The target was ferrous iron transport protein A from Betaproteobacteria.

Target sequence: MKSPAHLQTNPSLPTQPVFPLSMASEGARVRVVSFVNGGAFNRRLTEIGINIGAELIVRQCQCGGMVLMRGNARIAIGFGMAHKIAVSPVEP

Starting nanobody sequence: QVQLVESGGGLVQAGGSLRLSCAASRRTSNITVMAWFRQAPGKEREFVAKIEWKDGSTTYGDSVKGRFTISRDKGKNTVYLQMDSLKPEDTAVYYCAALDKEIIGGRLRYELYWGQGTQVTVSS

A model of the two together, with the target as the first chain:
């Protein structure tokens, strides 16, 4: 943000700056803000430890997906799912 | 402000190729990642590919790996998407995205920029 970034095209997401988890670099610390899809997607992610408010560290980006850390737990997630998880950065 | 301008879309027959470009139109800042997403009519936006700006590492969505290649020209702040072996299911509006990072007032701040999109149509 070099200039006042007042407008993204009508963001429906609750927090700025917010971006898809799939765009996070290795080593990034992020917090889950929302999911693009509802219902069953949210439930599946919560079951594996990715819930709204969770803090994640991107351990590795690799072909087809990402490896995340939540605390000491490693979570593997495909980019199809990662794209649908909206995150915001967390300062270290 | 950063503006992203996509180009290179069009109509192509199945099996054909296209190359998309996305240029940042203003002065560069601390771009960390540039990426391509796509959205077909009636579907949700899908991750296609990303490239880490610093070291050039690439990552692809499952549906395009092996057929698409993302690359960058740091000097021109431009990302490219080479799309080979195109299929009708690749038909979509393709959007460029850039994630910019800077520290303002001692705080880490990200900015997400989206292009307006370029239409790719693959006919059978």
């Amino acid at each position: 943000m070099k200039s006042p970034a007042h407008l993204q095209t009508n963001p429906s997401l609750p927090t700025q700056p917010v971006f898809p988890l799939s765009m996070a670099s290795e080593g990034a610390r992020v917090r889950v803000v929302s999911f693009v899809n509802g219902g069953a997607f949210n439930r599946r992610l919560t079951e594996i430890g990715i819930n709204i408010g969770a803090e994640l560290i991107v351990r590795q980006c690799q072909c087809g997906g990402m490896v995340l850390m939540r605390g000491n737990a490693r979570i593997a997630i495909g980019f199809g799912m990662a794209h649908k998880i909206a995150v915001s950065p967390v300062e270290p | 402000q950063v503006q992203l301008v996509e180009s290179g879309g069009g109509l192509v027959q199945a099996g054909g190729s296209l190359r998309l470009s996305c240029a940042a139109s203003r002065r560069t800042s601390n771009i960390t990642v540039m990426a391509w997403f796509r959205q077909a009519p009636g579907k949700e936006r899908e991750f296609v590919a990303k490239i880490e700006w610093k070291d050039g590492s690439t990552t692809y969505g499952d549906s395009v790996k092996g057929r698409f290649t993302i690359s960058r020209d740091k000097g021109k702040n431009t990302v490219y998407l080479q799309m080979d072996s195109l299929k009708p299911e690749d038909t979509a509006v393709y959007y460029c995205a850039a994630l910019d990072k800077e520290i303002i007032g001692g705080r880490l701040r990200y900015e997400l920029y989206w292009g307006q999109g370029t239409q790719v149509t693959v006919s059978s």

Residues are numbered sequentially along each chain, not by an antibody scheme. Every structure and outcome here was predicted by computation, and none was measured in an assay.

## Mutant 1: S29N

S29N, in the nanobody's CDR1, made no real difference to predicted binding. Neither serine nor asparagine kept a lasting contact with the target, so the swap had little to act on. The starting nanobody remained the best design so far.

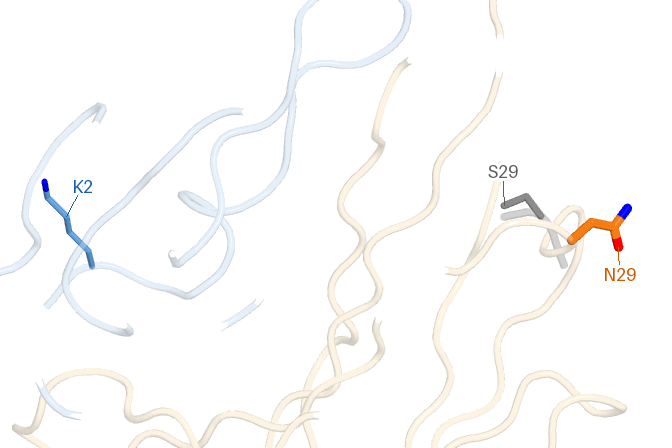
S29N beside target K2, with the old side chain in gray, the new one in orange and the target residue in blue. Only one of the repeated predictions is pictured each time, with dashes for its possible hydrogen bonds; the text follows the consensus of the predictions, so the two can differ.

## Mutant 2: L112F

L112F, in CDR3, was predicted to improve binding and was carried forward. Leucine had rested against the target's F19 and M23. Phenylalanine kept those partners and also reached the target's P17 and P20. The broad aromatic ring probably covered this hydrophobic patch more fully, since proline rings make good stacking partners for aromatic side chains.

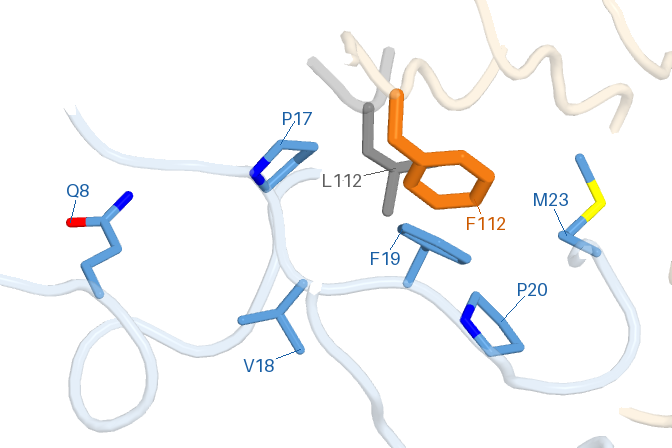
L112F with target Q8, P17, V18, F19, P20 and M23.

## Mutant 3: E52Q, Y110G, E111F

Combining E52Q in CDR2 with Y110G and E111F in CDR3 made binding less likely, by the model, and the swaps were dropped. Q52 still hydrogen-bonded to the target's S25, and F111 only grazed target P17, as glutamate had. Glycine at 110, however, gave up tyrosine's fit against the target's P17 and P89 and its backbone hydrogen bond to target Q16. Neighboring L108 and F112 lost contacts too. Removing the ring was the likeliest cause, though it was not tested alone.

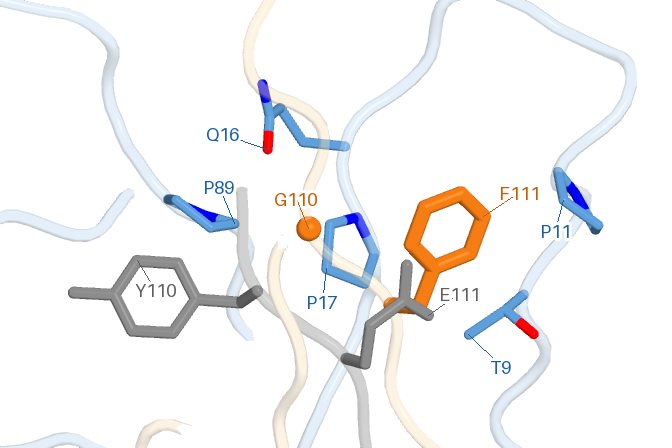
Y110G and E111F with target T9, P11, Q16, P17 and P89.

## Mutant 4: Y110F

Predicted binding held steady with Y110F, which was not kept. Phenylalanine lay against the target's P17 and P89 just as tyrosine had, and the backbone bond to target Q16 survived. The hydroxyl therefore seemed dispensable in this design.

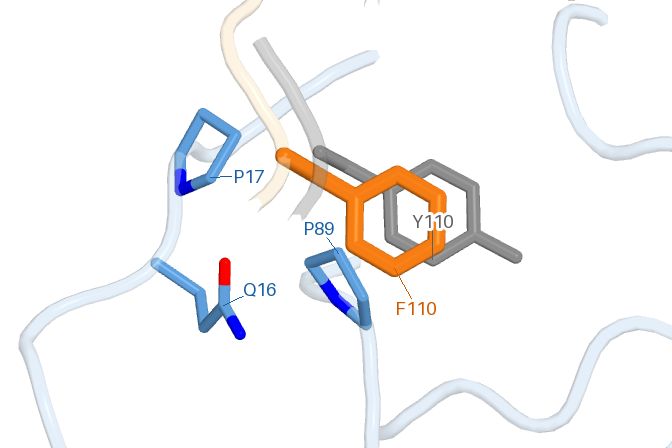
Y110F with target Q16, P17 and P89.

## Mutant 5: V33N

With V33N in CDR1, the nanobody was about as likely to bind as before, by the model. Valine's nonpolar contact with the target's M23 gave way to hydrogen bonds with that residue's backbone and with target S25, while the nanobody's F47 lost touch with target S22. Gains and losses may have canceled, and valine stayed.

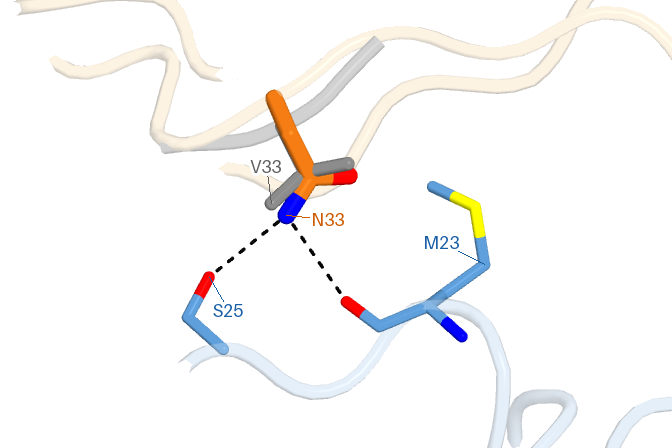
V33N with target M23 and S25.

## Mutant 6: L108I

L108I, in CDR3, left the binding prediction essentially unchanged and was set aside. Both residues hydrogen-bonded to the target's Q16 through their backbone, which a similar side chain would not be expected to disturb.

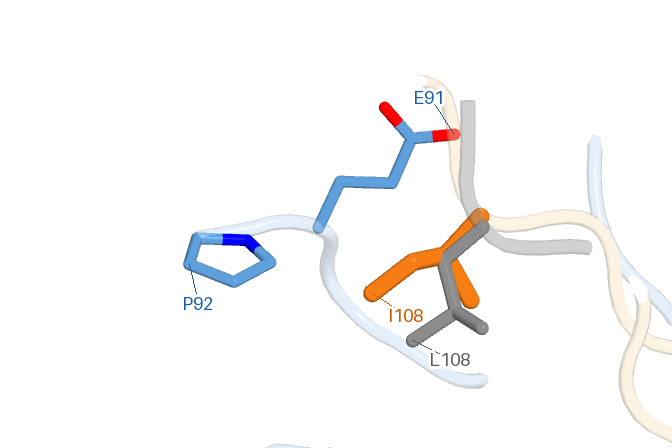
L108I with target E91 and P92.

## Mutant 7: E52Y, R109Y

The pair E52Y and R109Y was predicted to impair binding and was discarded. Tyrosine at 52 stayed against the target's S25, but its hydrogen bond moved from that serine to the backbone of target E26. In CDR3, R109's hydrogen bond to the backbone of target T15 was replaced by Y109 leaning on target P14. Either exchange could have been the costly one.

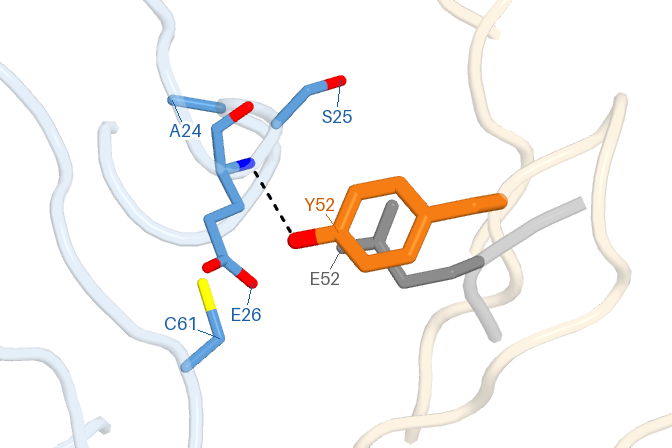
E52Y with target A24, S25, E26 and C61.

## Mutant 8: K50I, Y110I

K50I in CDR2 together with Y110I made the nanobody far less likely to bind, by the model, and neither was kept. No reliable bound arrangement emerged, so only the old contacts offered clues. K50 had hydrogen-bonded to the backbone of the target's S22 and A24 while lying along its C61 and F79. Isoleucine has no side-chain donor for such bonds, and at 110 it also removed the ring that had met target P17 and P89.

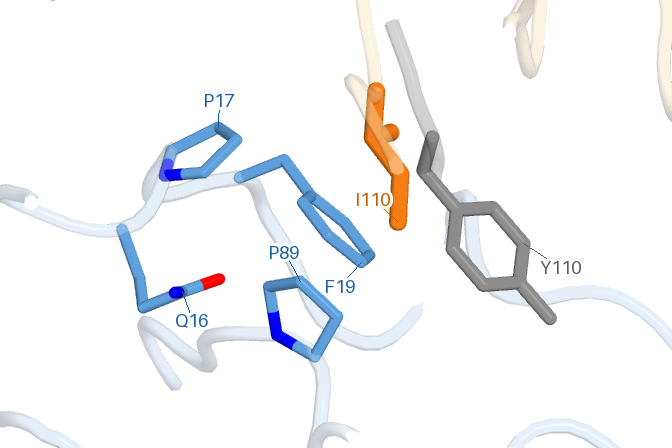
Y110I with target Q16, P17, F19 and P89.

## Mutant 9: R107G

The model saw little change in binding from R107G in CDR3. Arginine's salt bridge with the target's E91 vanished, and glycine offered nothing in its place. That bridge apparently contributed little, perhaps because water competes well for exposed charges. The best design so far still carried only L112F.

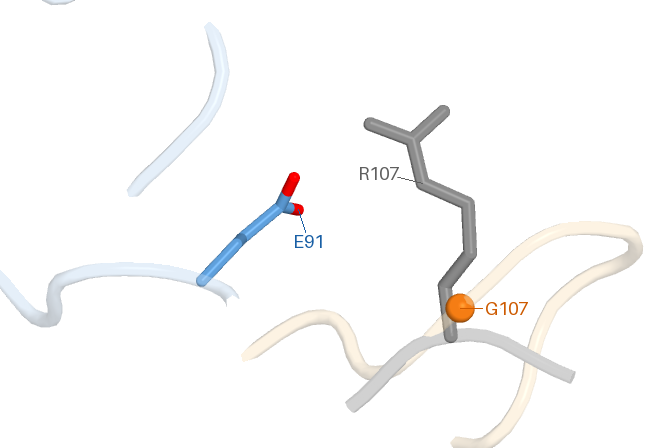
R107G with target E91.

## Mutant 10: D55R, L108V

D55R in CDR2 and L108V in CDR3 together made binding more likely, by the model, giving a new best design so far. Their own contacts did not explain it: position 55 stayed clear of the target, and V108 retained the backbone bond to target Q16.

The differences lay elsewhere. The nanobody's Y60 formed a backbone-to-backbone hydrogen bond with target G64, its T59 met target C61, and its E52 switched its hydrogen bond from target S25 to the backbone of E26. Its F47 and F112 slipped off target H83 and P17, respectively. A subtle reseating may have helped, but neither swap could be credited alone.

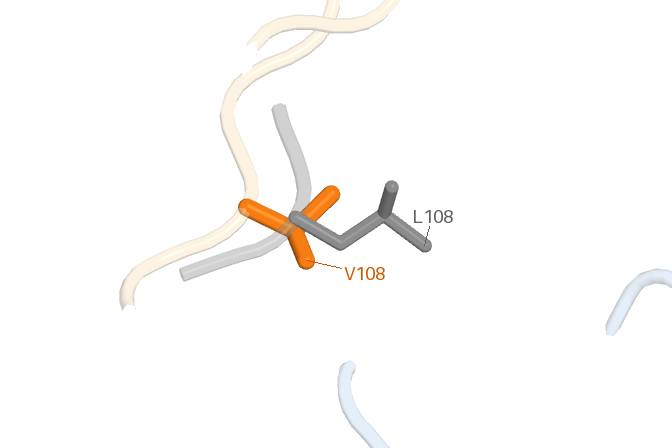
L108V, with no target residue near enough to be drawn.

## Mutant 11: K50L, E111K, F112D

Predicted binding fell sharply with K50L, E111K and F112D, so all were abandoned. The model could not place this mutant with confidence. Leucine could not supply K50's hydrogen bonds to the target's S22 and A24, and aspartate put a charge where F112 had covered the target's hydrophobic F19, P20 and M23. Both were plausible causes, whereas E111 had only brushed target P17.

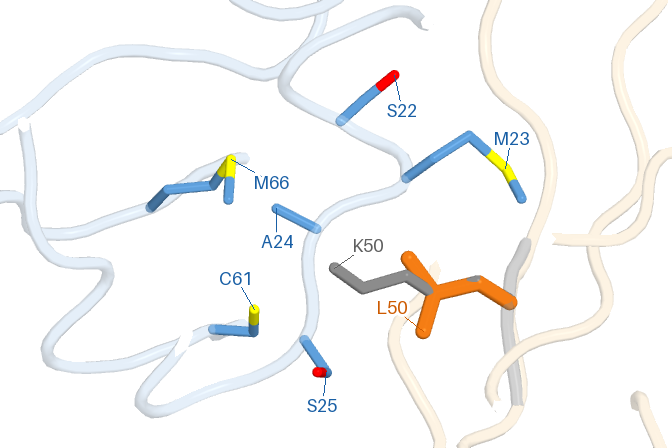
K50L, laid onto the earlier design's pose, with target S22, M23, A24, S25, C61 and M66.

## Mutant 12: V33A, V108P

V33A with V108P was predicted to impair binding and went no further. Alanine scarcely reached the target's M23, which valine had sat against. Proline, which lacks a backbone NH and restricts loop shape, lost the bond to target Q16. The nanobody shifted on the target, and its Y60 and E52 lost their bonds to target G64 and E26. Either swap might have started the movement.

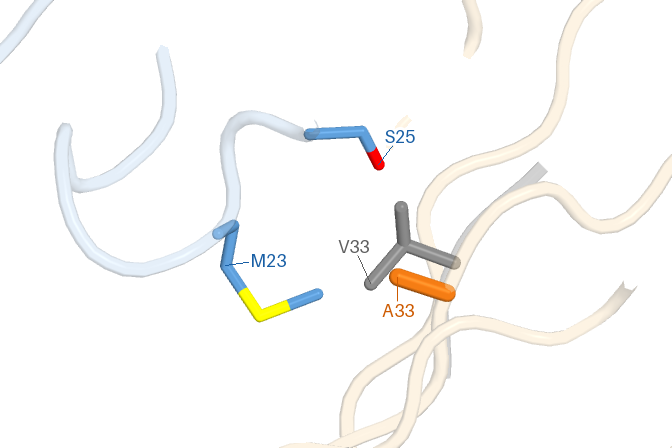
V33A with target M23 and S25.

## Mutant 13: K50N, E52D, A98L

A mutant carrying K50N, E52D and the CDR3 swap A98L was less likely to bind, by the model, and was dropped. N50 kept the hydrogen bond to the target's S22 backbone but lost target A24 and C61. D52 only skimmed target S25 and no longer bonded to E26, while L98, like alanine, hardly met target M23. The nanobody moved, breaking its E44 salt bridge with target K84 and its Y60 bond to target G64. The shorter CDR2 side chains probably lacked the necessary reach.

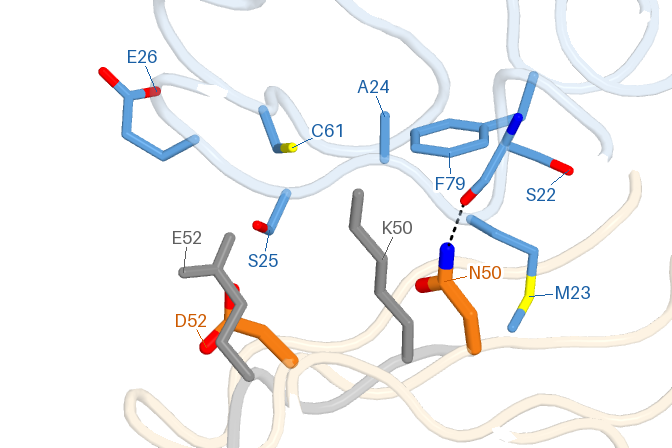
K50N and E52D with target S22, M23, A24, S25, E26, C61 and F79.

## Mutant 14: A35S, K50S, L99F

A35S in CDR1, K50S and L99F in CDR3 were together predicted to impair binding severely, and none was retained. No trustworthy complex was found. Serine at 50 was probably too short to replace lysine's hydrogen bonds. S35 also added polarity where alanine had touched the target's M23, and F99 added bulk where leucine had met target F19, so the cause could not be narrowed to one swap.

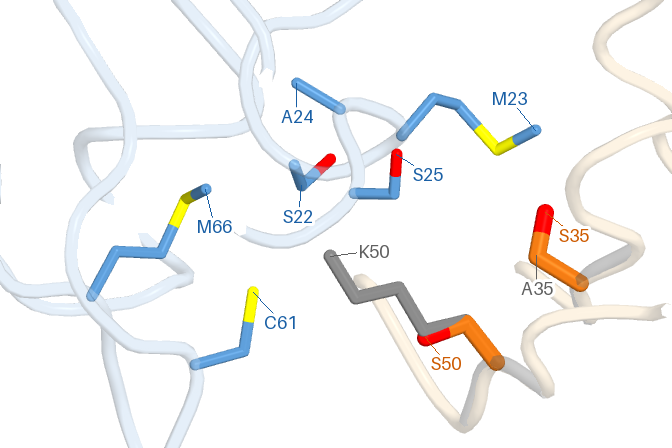
K50S and A35S, laid onto the earlier design's pose, with target S22, M23, A24, S25, C61 and M66.

## Mutant 15: W53Y

W53Y, in CDR2, neither helped nor hurt predicted binding appreciably, so tryptophan stayed. Neither ring engaged the target consistently. A salt bridge appeared between the nanobody's R107 and target E91, again with no evident effect.

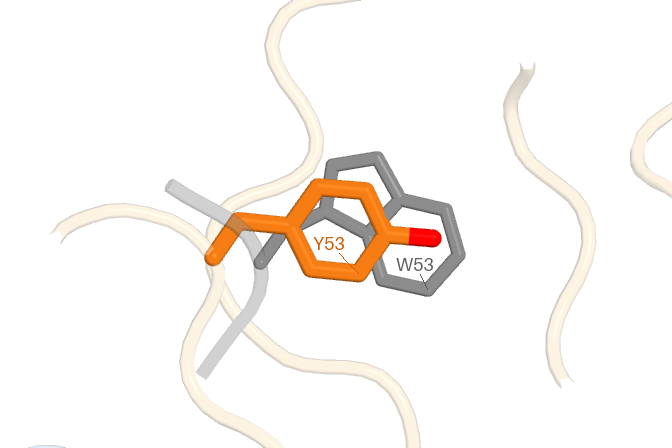
W53Y, with no target residue near enough to be drawn.

## Mutant 16: V108T, Y110F, E111D

The CDR3 swaps V108T, Y110F and E111D left the modelled chance of binding about level and were not adopted. T108 kept the backbone bond to the target's Q16 and added hydrogen bonds to target E91. F110 preserved tyrosine's contacts, and D111 remained at the fringe of target P17. The extra bonds brought no net gain, possibly because they merely replaced bonds to water.

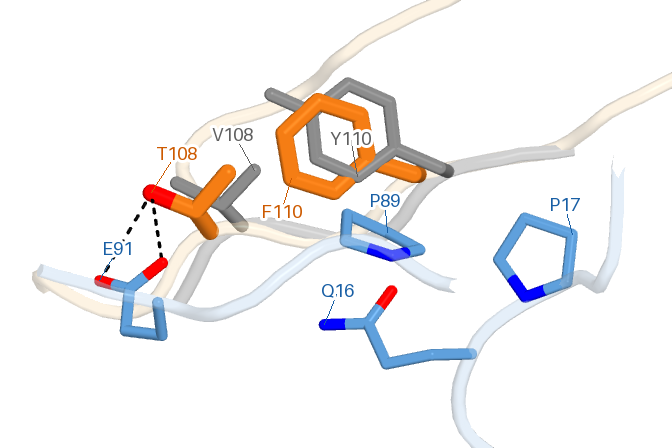
Y110F and V108T with target Q16, P17, P89 and E91.

## Mutant 17: T58A, K101R, E111G

T58A in CDR2, with K101R and E111G in CDR3, was predicted to improve binding, and this mutant became the best design so far. Where K101 had found no stable partner, arginine formed a salt bridge with the target's E91. The nanobody's V108 and Y110 also closed against E91, with Y110 hydrogen-bonding to it. Position 58 stayed off the target, and 111 still only grazed target P17. Arginine may have anchored the loop, or glycine may have let it settle, but these effects were not separated.

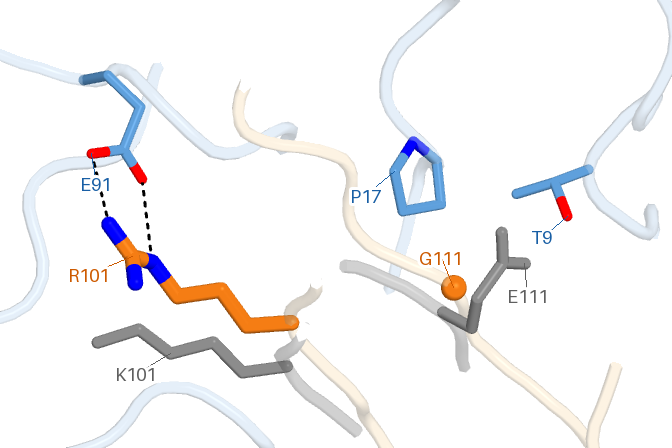
E111G and K101R with target T9, P17 and E91.

## Mutant 18: G111L, F112L

G111L plus F112L left the nanobody much less likely to bind, by the model, and both were rejected. L112 held on to the target's F19 and M23 but lost its P17 and P20, undoing the gain of mutant 2. L111 made no lasting contact. The nanobody's R101 bridge to target E91, its R45 backbone bond to target H83 and its V33 contact with target M23 also disappeared. Losing the ring probably contributed, and replacing glycine may have strained the loop.

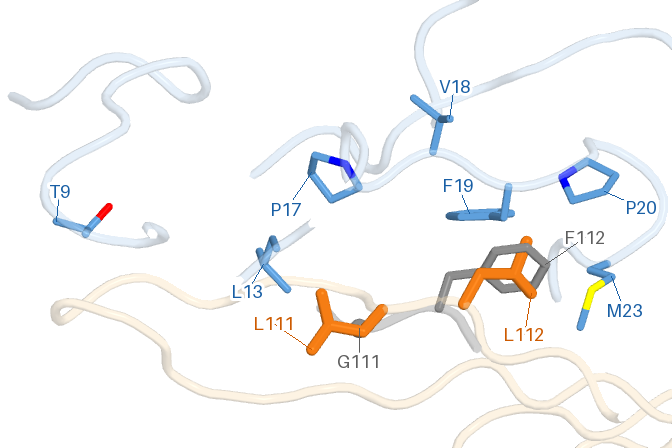
F112L and G111L with target T9, L13, P17, V18, F19, P20 and M23.

## Mutant 19: V108E

V108E was predicted to impair binding and was not kept. The backbone bond to the target's Q16 persisted, but valine's contact with target E91 was gone, as were those of the nanobody's R101 and Y110. Repulsion between the glutamates was a likely reason. New salt bridges from the nanobody's R107 to target E91 and from its R55 to target E26 did not compensate.

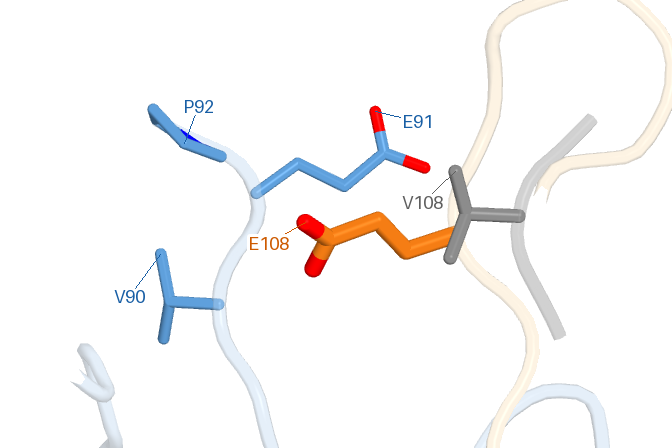
V108E with target V90, E91 and P92.

## The final design

The best design overall was mutant 17, carrying D55R, T58A, K101R, L108V, E111G and F112 in place of L112. It was far more likely to bind than the starting nanobody, by the model, although confidence in its interface was only moderate.

Final sequence: QVQLVESGGGLVQAGGSLRLSCAASRRTSNITVMAWFRQAPGKEREFVAKIEWKRGSATYGDSVKGRFTISRDKGKNTVYLQMDSLKPEDTAVYYCAALDREIIGGRVRYGFYWGQGTQVTVSS

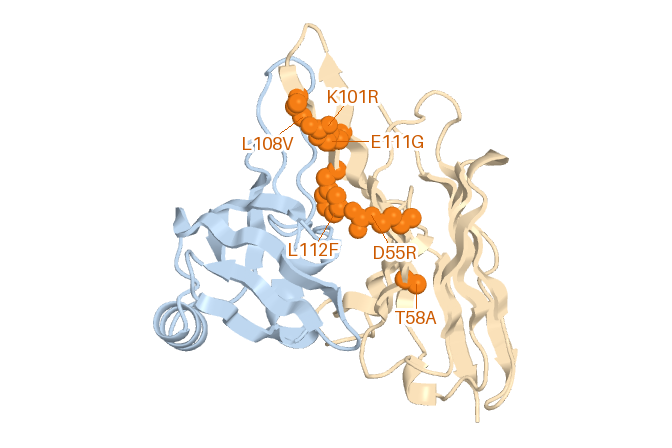
The final complex, with the target in pale blue, the nanobody in pale orange and the side chains that differ from the start as orange spheres.

## What the target wanted

The predictions favored a nonpolar cover over the target's P17, F19, P20 and M23. Phenylalanine at nanobody position 112 was the only improvement traced to a single swap, and it was joined there by V33, A35, F37, A97 and L99. An aromatic ring also suited nanobody position 110, against target P17 and P89, where phenylalanine matched tyrosine before the hydrogen bond to target E91 arose.

Along the target's S22 to E26, the model favored the long polar side chains of the nanobody's K50 and E52. Every mutant that replaced either fared worse, though always with other swaps present. The nanobody's framework completed the interface, with F47 against target S22 and F79, E44 paired with target K84, and the R45 and Y60 backbones bonded to target H83 and G64.

Near target E91, the preferred combination was the nanobody's R101, a flexible G111 and an uncharged residue at 108 able to keep the backbone bond to target Q16. The predictions argued against glutamate at 108 and, less directly, against proline there, short or nonpolar residues at 50, and losing the ring at 110 or 112. Added hydrogen bonds and salt bridges did not by themselves ensure better predicted binding.